The starting design was a helical minibinder of 79 residues, set against a phage tail lysozyme domain-containing protein from an unclassified member of the Zobellviridae.

Target sequence: MSEFNVKEFLGMAKNPVFDVKAFLKKGKQIASELYQDYSFDTPQQKEDYKTIVKFWKDKGYNNYAVAGIVGNLDHESGNTFDYKMKQDDGGPGRGIAQMETGYNKDGTPKMRLRYESWLKTNKQEDSLLGQLNYIHGAIEDSLGFNELGSGNAKKLREGLKNVQSVKEATTLMQNIFFKPGKPNLERRIELSNRAYKELNGNK

Starting binder sequence: MTLEELLSLFSPETKKELERIVEITLSFADEELKEDVINAIEQILRNAESDEEAVEWMIEFKDIIEIIMTKKRVMRGKQ

The binder's fourth helix made most of the contact. Its Trp57, Phe61, Ile64, Ile67 and Ile68 lay along a hydrophobic target surface that included Phe9, Leu10, Phe23, Leu24 and Leu34, while its Lys62, Asp63 and Glu66 supplied hydrogen bonds. The third helix covered the area around target Ala13 and Phe18, and the second reached target Gln164 and Lys167. All structures and binding effects described here were computed, not measured.

The first round changed binder Ile59 to Ala, Glu60 to Asp and Ile65 to Phe. Against the starting design, this was predicted to leave binding about the same. The shorter Asp60 kept the salt bridge to target Lys28, Phe65 settled against target Leu10, and Ala59 gave up only a glancing contact. The starting sequence remained the working design.

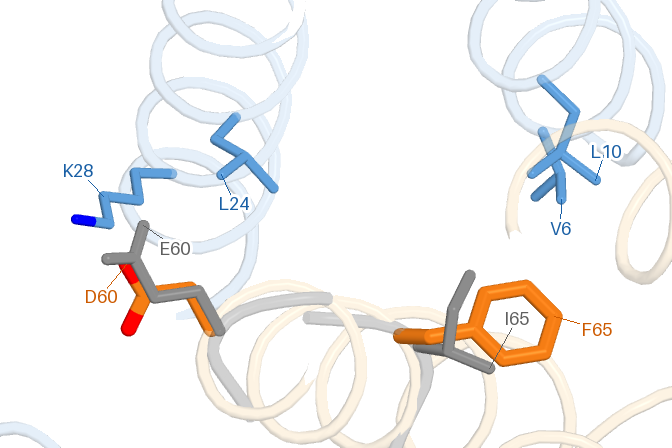
Binder Glu60 to Asp and Ile65 to Phe beside target Val6, Leu10, Leu24 and Lys28, with old side chains gray, new ones orange and target residues blue. Throughout, dashed lines are the polar contacts of just the one model drawn; the description keeps to bonds found in a majority of the models.

Round two tried Asn39 to Leu and Lys71 to Ile, which seemed not to matter for predicted binding. Leu39 traded a hydrogen bond to the backbone of target Ala13 for nonpolar contact with Ala13 and Lys14. Ile71 kept target Leu34 but lost Tyr35 and the salt bridge to Glu190. Gains and losses may have cancelled, and neither change was kept.

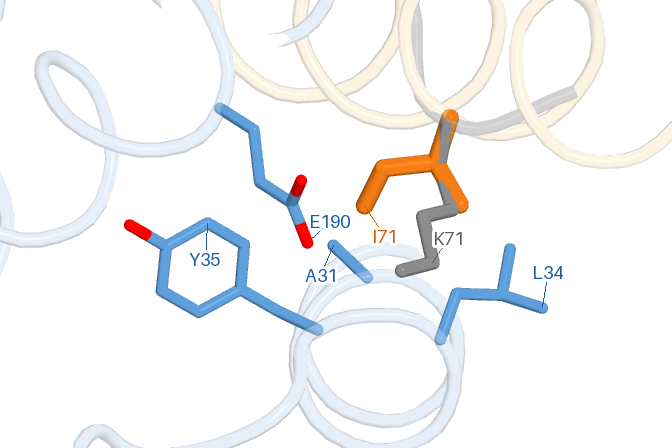
Binder Lys71 to Ile near target Ala31, Leu34, Tyr35 and Glu190.

Round three put Phe61 to Tyr, Thr70 to Arg and Lys72 to Thr on the binder, and computed binding stayed roughly flat. Tyr61 met the same target residues as Phe had. Arg70 left target Ile189 and hydrogen-bonded to Asn79, close to the like charge of Arg187, while Thr72 only grazed the target. The binder shifted, loosening its second helix, and the set was dropped.

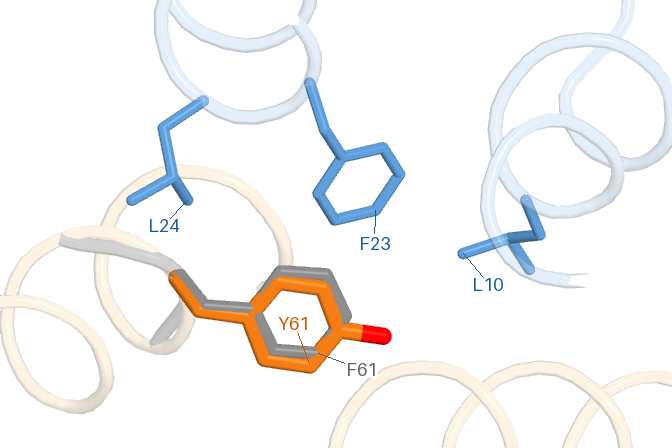
Binder Phe61 to Tyr beside target Leu10, Phe23 and Leu24, with the old binder laid onto the new pose.

In round four, Ala40 to Met and Gln43 to Met were predicted to give a binder on a par with the working design. Where Ala40 had touched only target Phe23, the long, flexible Met40 also reached Leu10, Met12, Ala13 and Phe18. Met43 kept its predecessor's partners. Neighbouring binder residues 36, 37 and 44 lost contacts, perhaps offsetting the gain, and the working design stood.

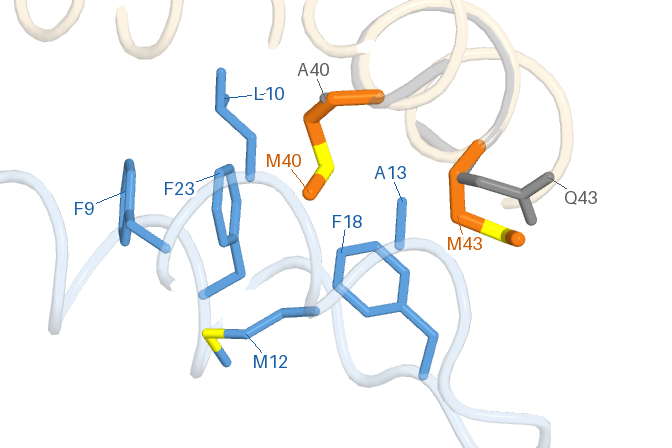
Binder Ala40 to Met and Gln43 to Met among target Leu10, Met12, Ala13, Phe18 and Phe23.

Round five combined Thr70 to Ser, Lys71 to Tyr and Val74 to Leu, which seemed to help modelled binding. Tyr71 gave up the salt bridge to target Glu190, but lay against Met1, Leu34 and Tyr35, with a backbone hydrogen bond to Tyr35. Ser70 only skimmed the surface, and Leu74 rested on target Glu190. An aromatic ring plausibly suited this largely nonpolar patch better than lysine, though no change was tested alone. All three entered the working design.

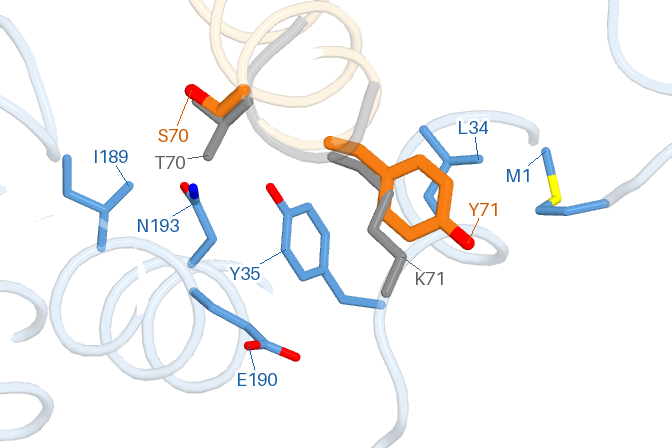
Binder Lys71 to Tyr and Thr70 to Ser with target Met1, Leu34, Tyr35, Ile189, Glu190 and Asn193.

With Arg20 to Lys and Ile68 to Phe in round six, predicted binding was about level with the new working design. Lys20 lost a faint contact with target Gln164. Phe68 kept the hydrophobic partners of isoleucine and added target Gly27 and Ala31, suggesting that this site could hold a ring without needing one. Neither change was adopted.

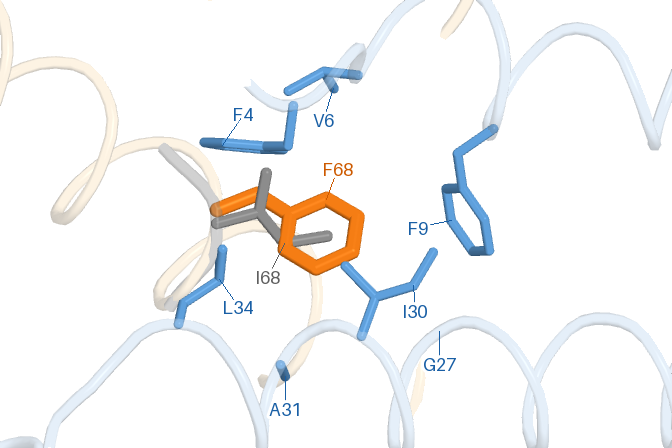
Binder Ile68 to Phe among target Phe4, Val6, Phe9, Gly27, Ile30, Ala31 and Leu34.

Round seven changed Gln43 to Lys, Asp63 to Glu and Tyr71 to Ala, and was predicted to leave a far poorer binder. Lys43 added a hydrogen bond to the backbone of target Ala13, and Glu63 preserved the bonds to target Tyr64 and Tyr196. Ala71 still touched target Leu34 and Tyr35 and kept the backbone bond, but no longer reached Met1. Losing the ring's broad surface was a plausible cause, as was placing a positive charge near target Lys14. The set was discarded.

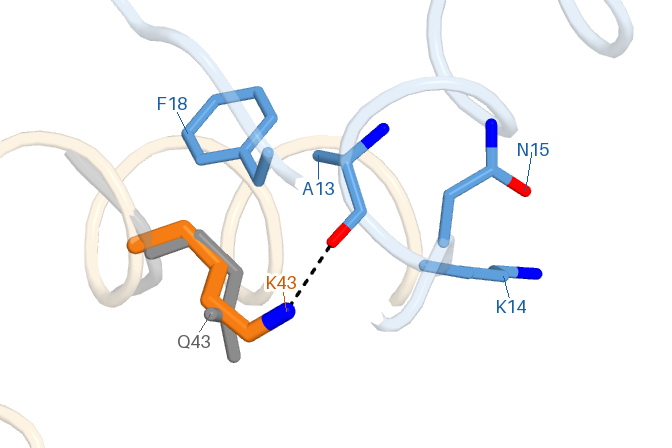
Binder Gln43 to Lys beside target Ala13, Lys14, Asn15 and Phe18.

Round eight paired Asp36 to Glu with Phe61 to Tyr, and this appeared to help predicted binding. Glu36 stayed on target Leu10 but lost the salt bridge to Lys14, while Tyr61 sat against target Leu10, Phe23 and Leu24 just as Phe had. These contacts did not explain the gain, and Tyr61 had brought none alongside other changes in round three. Both changes were carried forward.

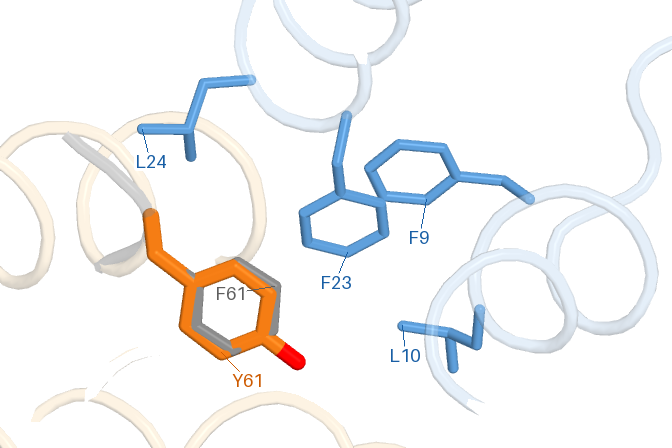
Binder Phe61 to Tyr with target Phe9, Leu10, Phe23 and Leu24.

Round nine placed Arg20 to Glu, Met69 to Ala and Arg73 to Leu on the binder, and computed binding went down. In the working design, Arg20 now formed a hydrogen bond with target Gln164 and a salt bridge with Glu168. Glu20 made neither, and reversing the charge near an acidic residue may have been costly. Ala69 and Leu73 also drew back from target Val6 and Glu186, respectively, so the cause remained uncertain. None was kept.

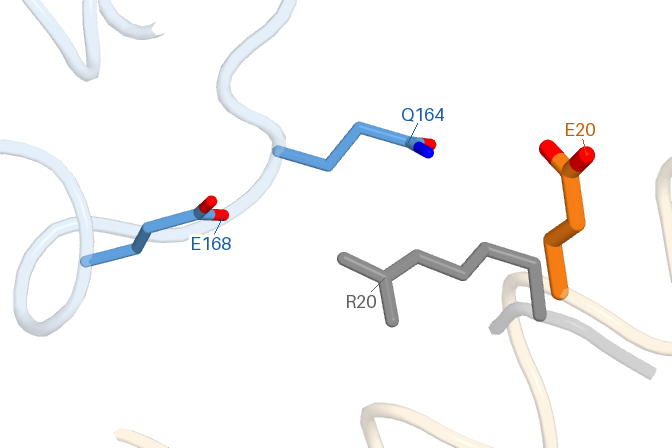
Binder Arg20 to Glu near target Gln164 and Glu168.

Round ten tried Phe28 to Tyr and Gln43 to Arg, which seemed to hurt modelled binding severely. Both added hydrogen bonds, Tyr28 to target Ser165 and Arg43 to the backbone of target Ala13 and Asn15. Binder Glu66, however, lost its hold on target Val166, including the bond to its backbone. Polar groups must shed water to pair up, so the new bonds may have offered little in return. The pair was set aside.

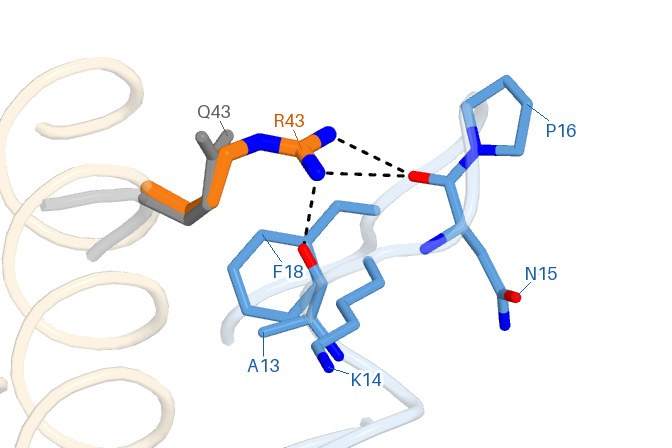
Binder Gln43 to Arg beside target Ala13, Lys14, Asn15, Pro16 and Phe18.

In round eleven, Ile64 to Trp and Ser70 to Tyr were predicted to make a much weaker binder than the working design. Trp64 added target Leu10 and Phe23 and bonded to the backbone of Leu24, while Tyr70 reached target Arg194 and Lys197. The binder moved, and its Ile24 and Phe28 came away from target Gln164, Ser165 and Lys167. The two large rings probably could not fit the original seating, and both were rejected.

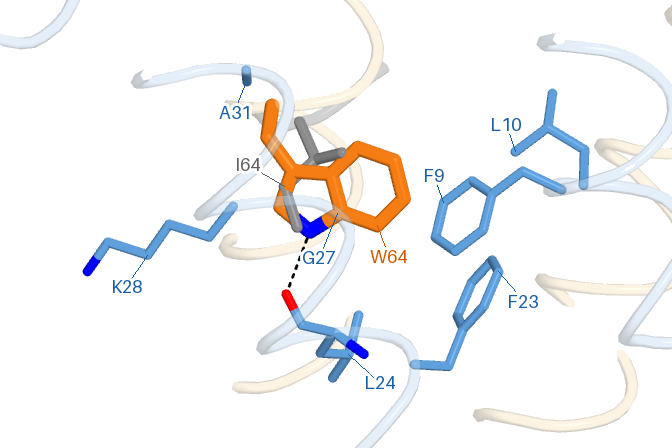
Binder Ile64 to Trp among target Phe9, Leu10, Phe23, Leu24, Gly27 and Lys28, with the old binder laid onto the new pose.

Round twelve brought Ile44 to Leu, Glu66 to Arg and Ile68 to Phe, and predicted binding fell steeply. Glu66 had hydrogen-bonded to the backbone of target Val166 and Lys167, whereas Arg66 found no stable partner, and the binder shifted. Leu44 and Phe68 both widened their contacts. A carboxylate can accept bonds from backbone amides and an arginine side chain cannot, so with Phe68 tolerated earlier, position 66 was the likeliest cause. The working design was unchanged.

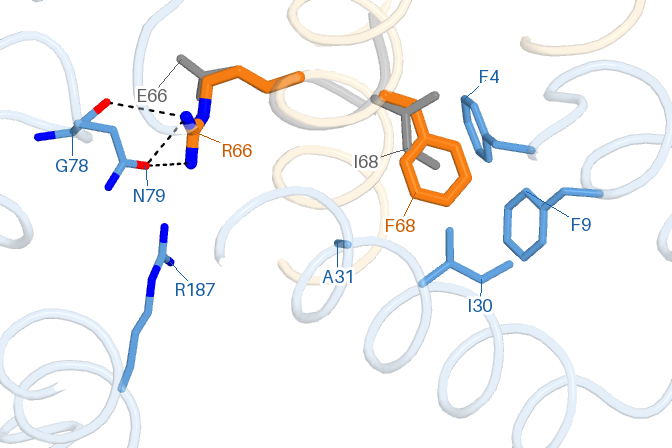
Binder Ile68 to Phe and Glu66 to Arg with target Phe4, Phe9, Ile30, Ala31, Asn79 and Arg187, the old binder laid onto the new pose.

Round thirteen combined Phe28 to Asp, Ser70 to Leu and Leu74 to Arg, which appeared to do great harm to computed binding. Asp28 swapped aromatic packing for a salt bridge to target Lys167. Leu70 pressed against target Glu186, Ile189 and Glu190, and Arg74 paired with that same Glu190 but approached the target's positive Arg187. Backbone hydrogen bonds from binder Glu66 to target Val166 and from binder Tyr71 to target Tyr35 disappeared, possibly outweighing the new salt bridges. Nothing was carried forward.

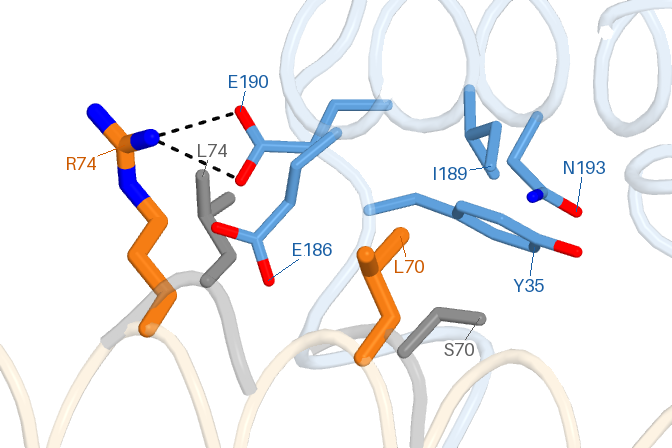
Binder Ser70 to Leu and Leu74 to Arg near target Tyr35, Glu186, Ile189, Glu190 and Asn193.

In round fourteen, Glu36 to Asp, Leu74 to Ile and Gly77 to Ala were predicted to leave binding essentially unchanged. Asp36 formed salt bridges with target Lys7 and Lys14, Ile74 stayed on target Glu190, and Ala77, like glycine, made no lasting contact. This hinted that either acid served at position 36, and that Tyr61 may have mattered more in round eight. The working design was retained.

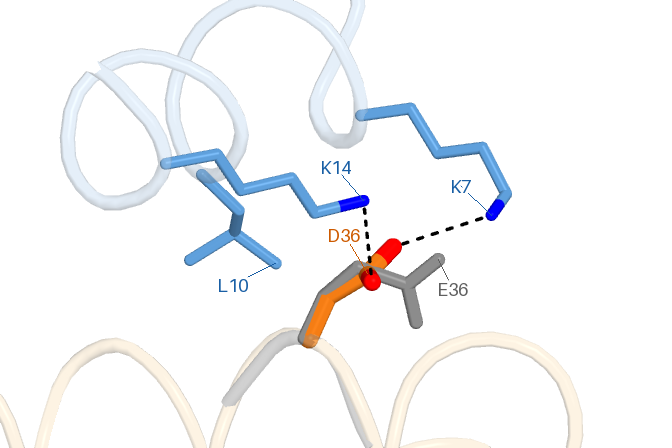
Binder Glu36 to Asp beside target Lys7, Leu10 and Lys14.

Round fifteen put Ala40 to Lys and Lys62 to Arg on the binder, and expected binding declined. Lys40 bonded to the backbone of target Leu10 and lay among Leu10, Phe18 and Phe23, while binder Tyr61 lost touch with that leucine. Arg62 kept the old hydrogen bonds and engaged target Gln164 further. Since Met40 had been tolerated, putting a charge in nonpolar surroundings seemed a likelier problem than size. Both changes were dropped.

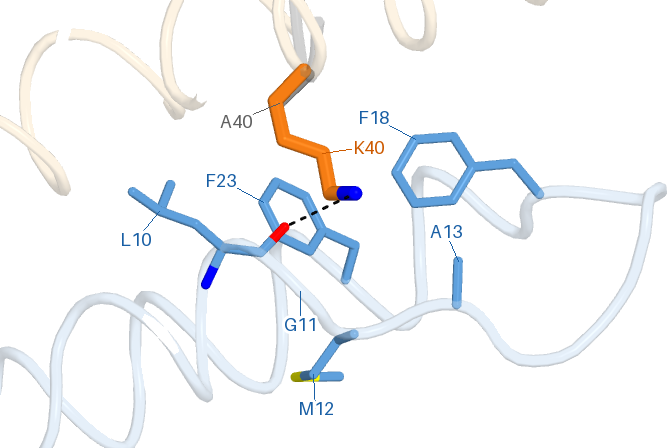
Binder Ala40 to Lys among target Leu10, Gly11, Met12, Ala13, Phe18 and Phe23.

The best design overall was therefore the one from round eight, carrying Asp36 to Glu, Phe61 to Tyr, Thr70 to Ser, Lys71 to Tyr and Val74 to Leu. It was predicted to bind far better than the start, with a confidently modelled interface.

Final binder sequence: MTLEELLSLFSPETKKELERIVEITLSFADEELKEEVINAIEQILRNAESDEEAVEWMIEYKDIIEIIMSYKRLMRGKQ

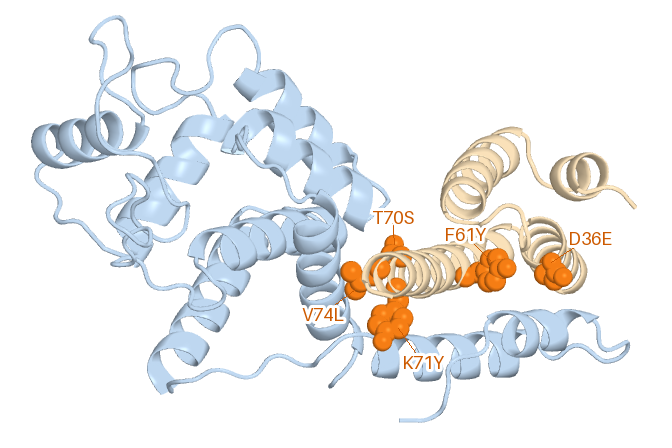
The whole final complex, with the target pale blue, the binder pale orange and side chains that differ from the start as orange spheres.

For this target, the predictions favored a helix with a hydrophobic face built from binder Trp57, Tyr61, Ile64, Ile67 and Ile68, extended by an aromatic residue at 71 against target Leu34 and Tyr35. They also favored keeping the polar anchors beside it, especially binder Glu66 on the backbone of target Val166 and Lys167, along with binder Lys62 and Asp63 on target Tyr64. Binder Arg20 and Phe28 appeared worth preserving, and a small residue seemed to suit position 70.

Because changes came in groups, the warnings were inferences too. On the binder, the predictions argued against positive charge at 40, 43 or 66, acids at 20 or 28, alanine at 71, and large rings at 64 and 70 together. Extra contacts alone did not ensure better predicted binding, least of all when they displaced existing anchors.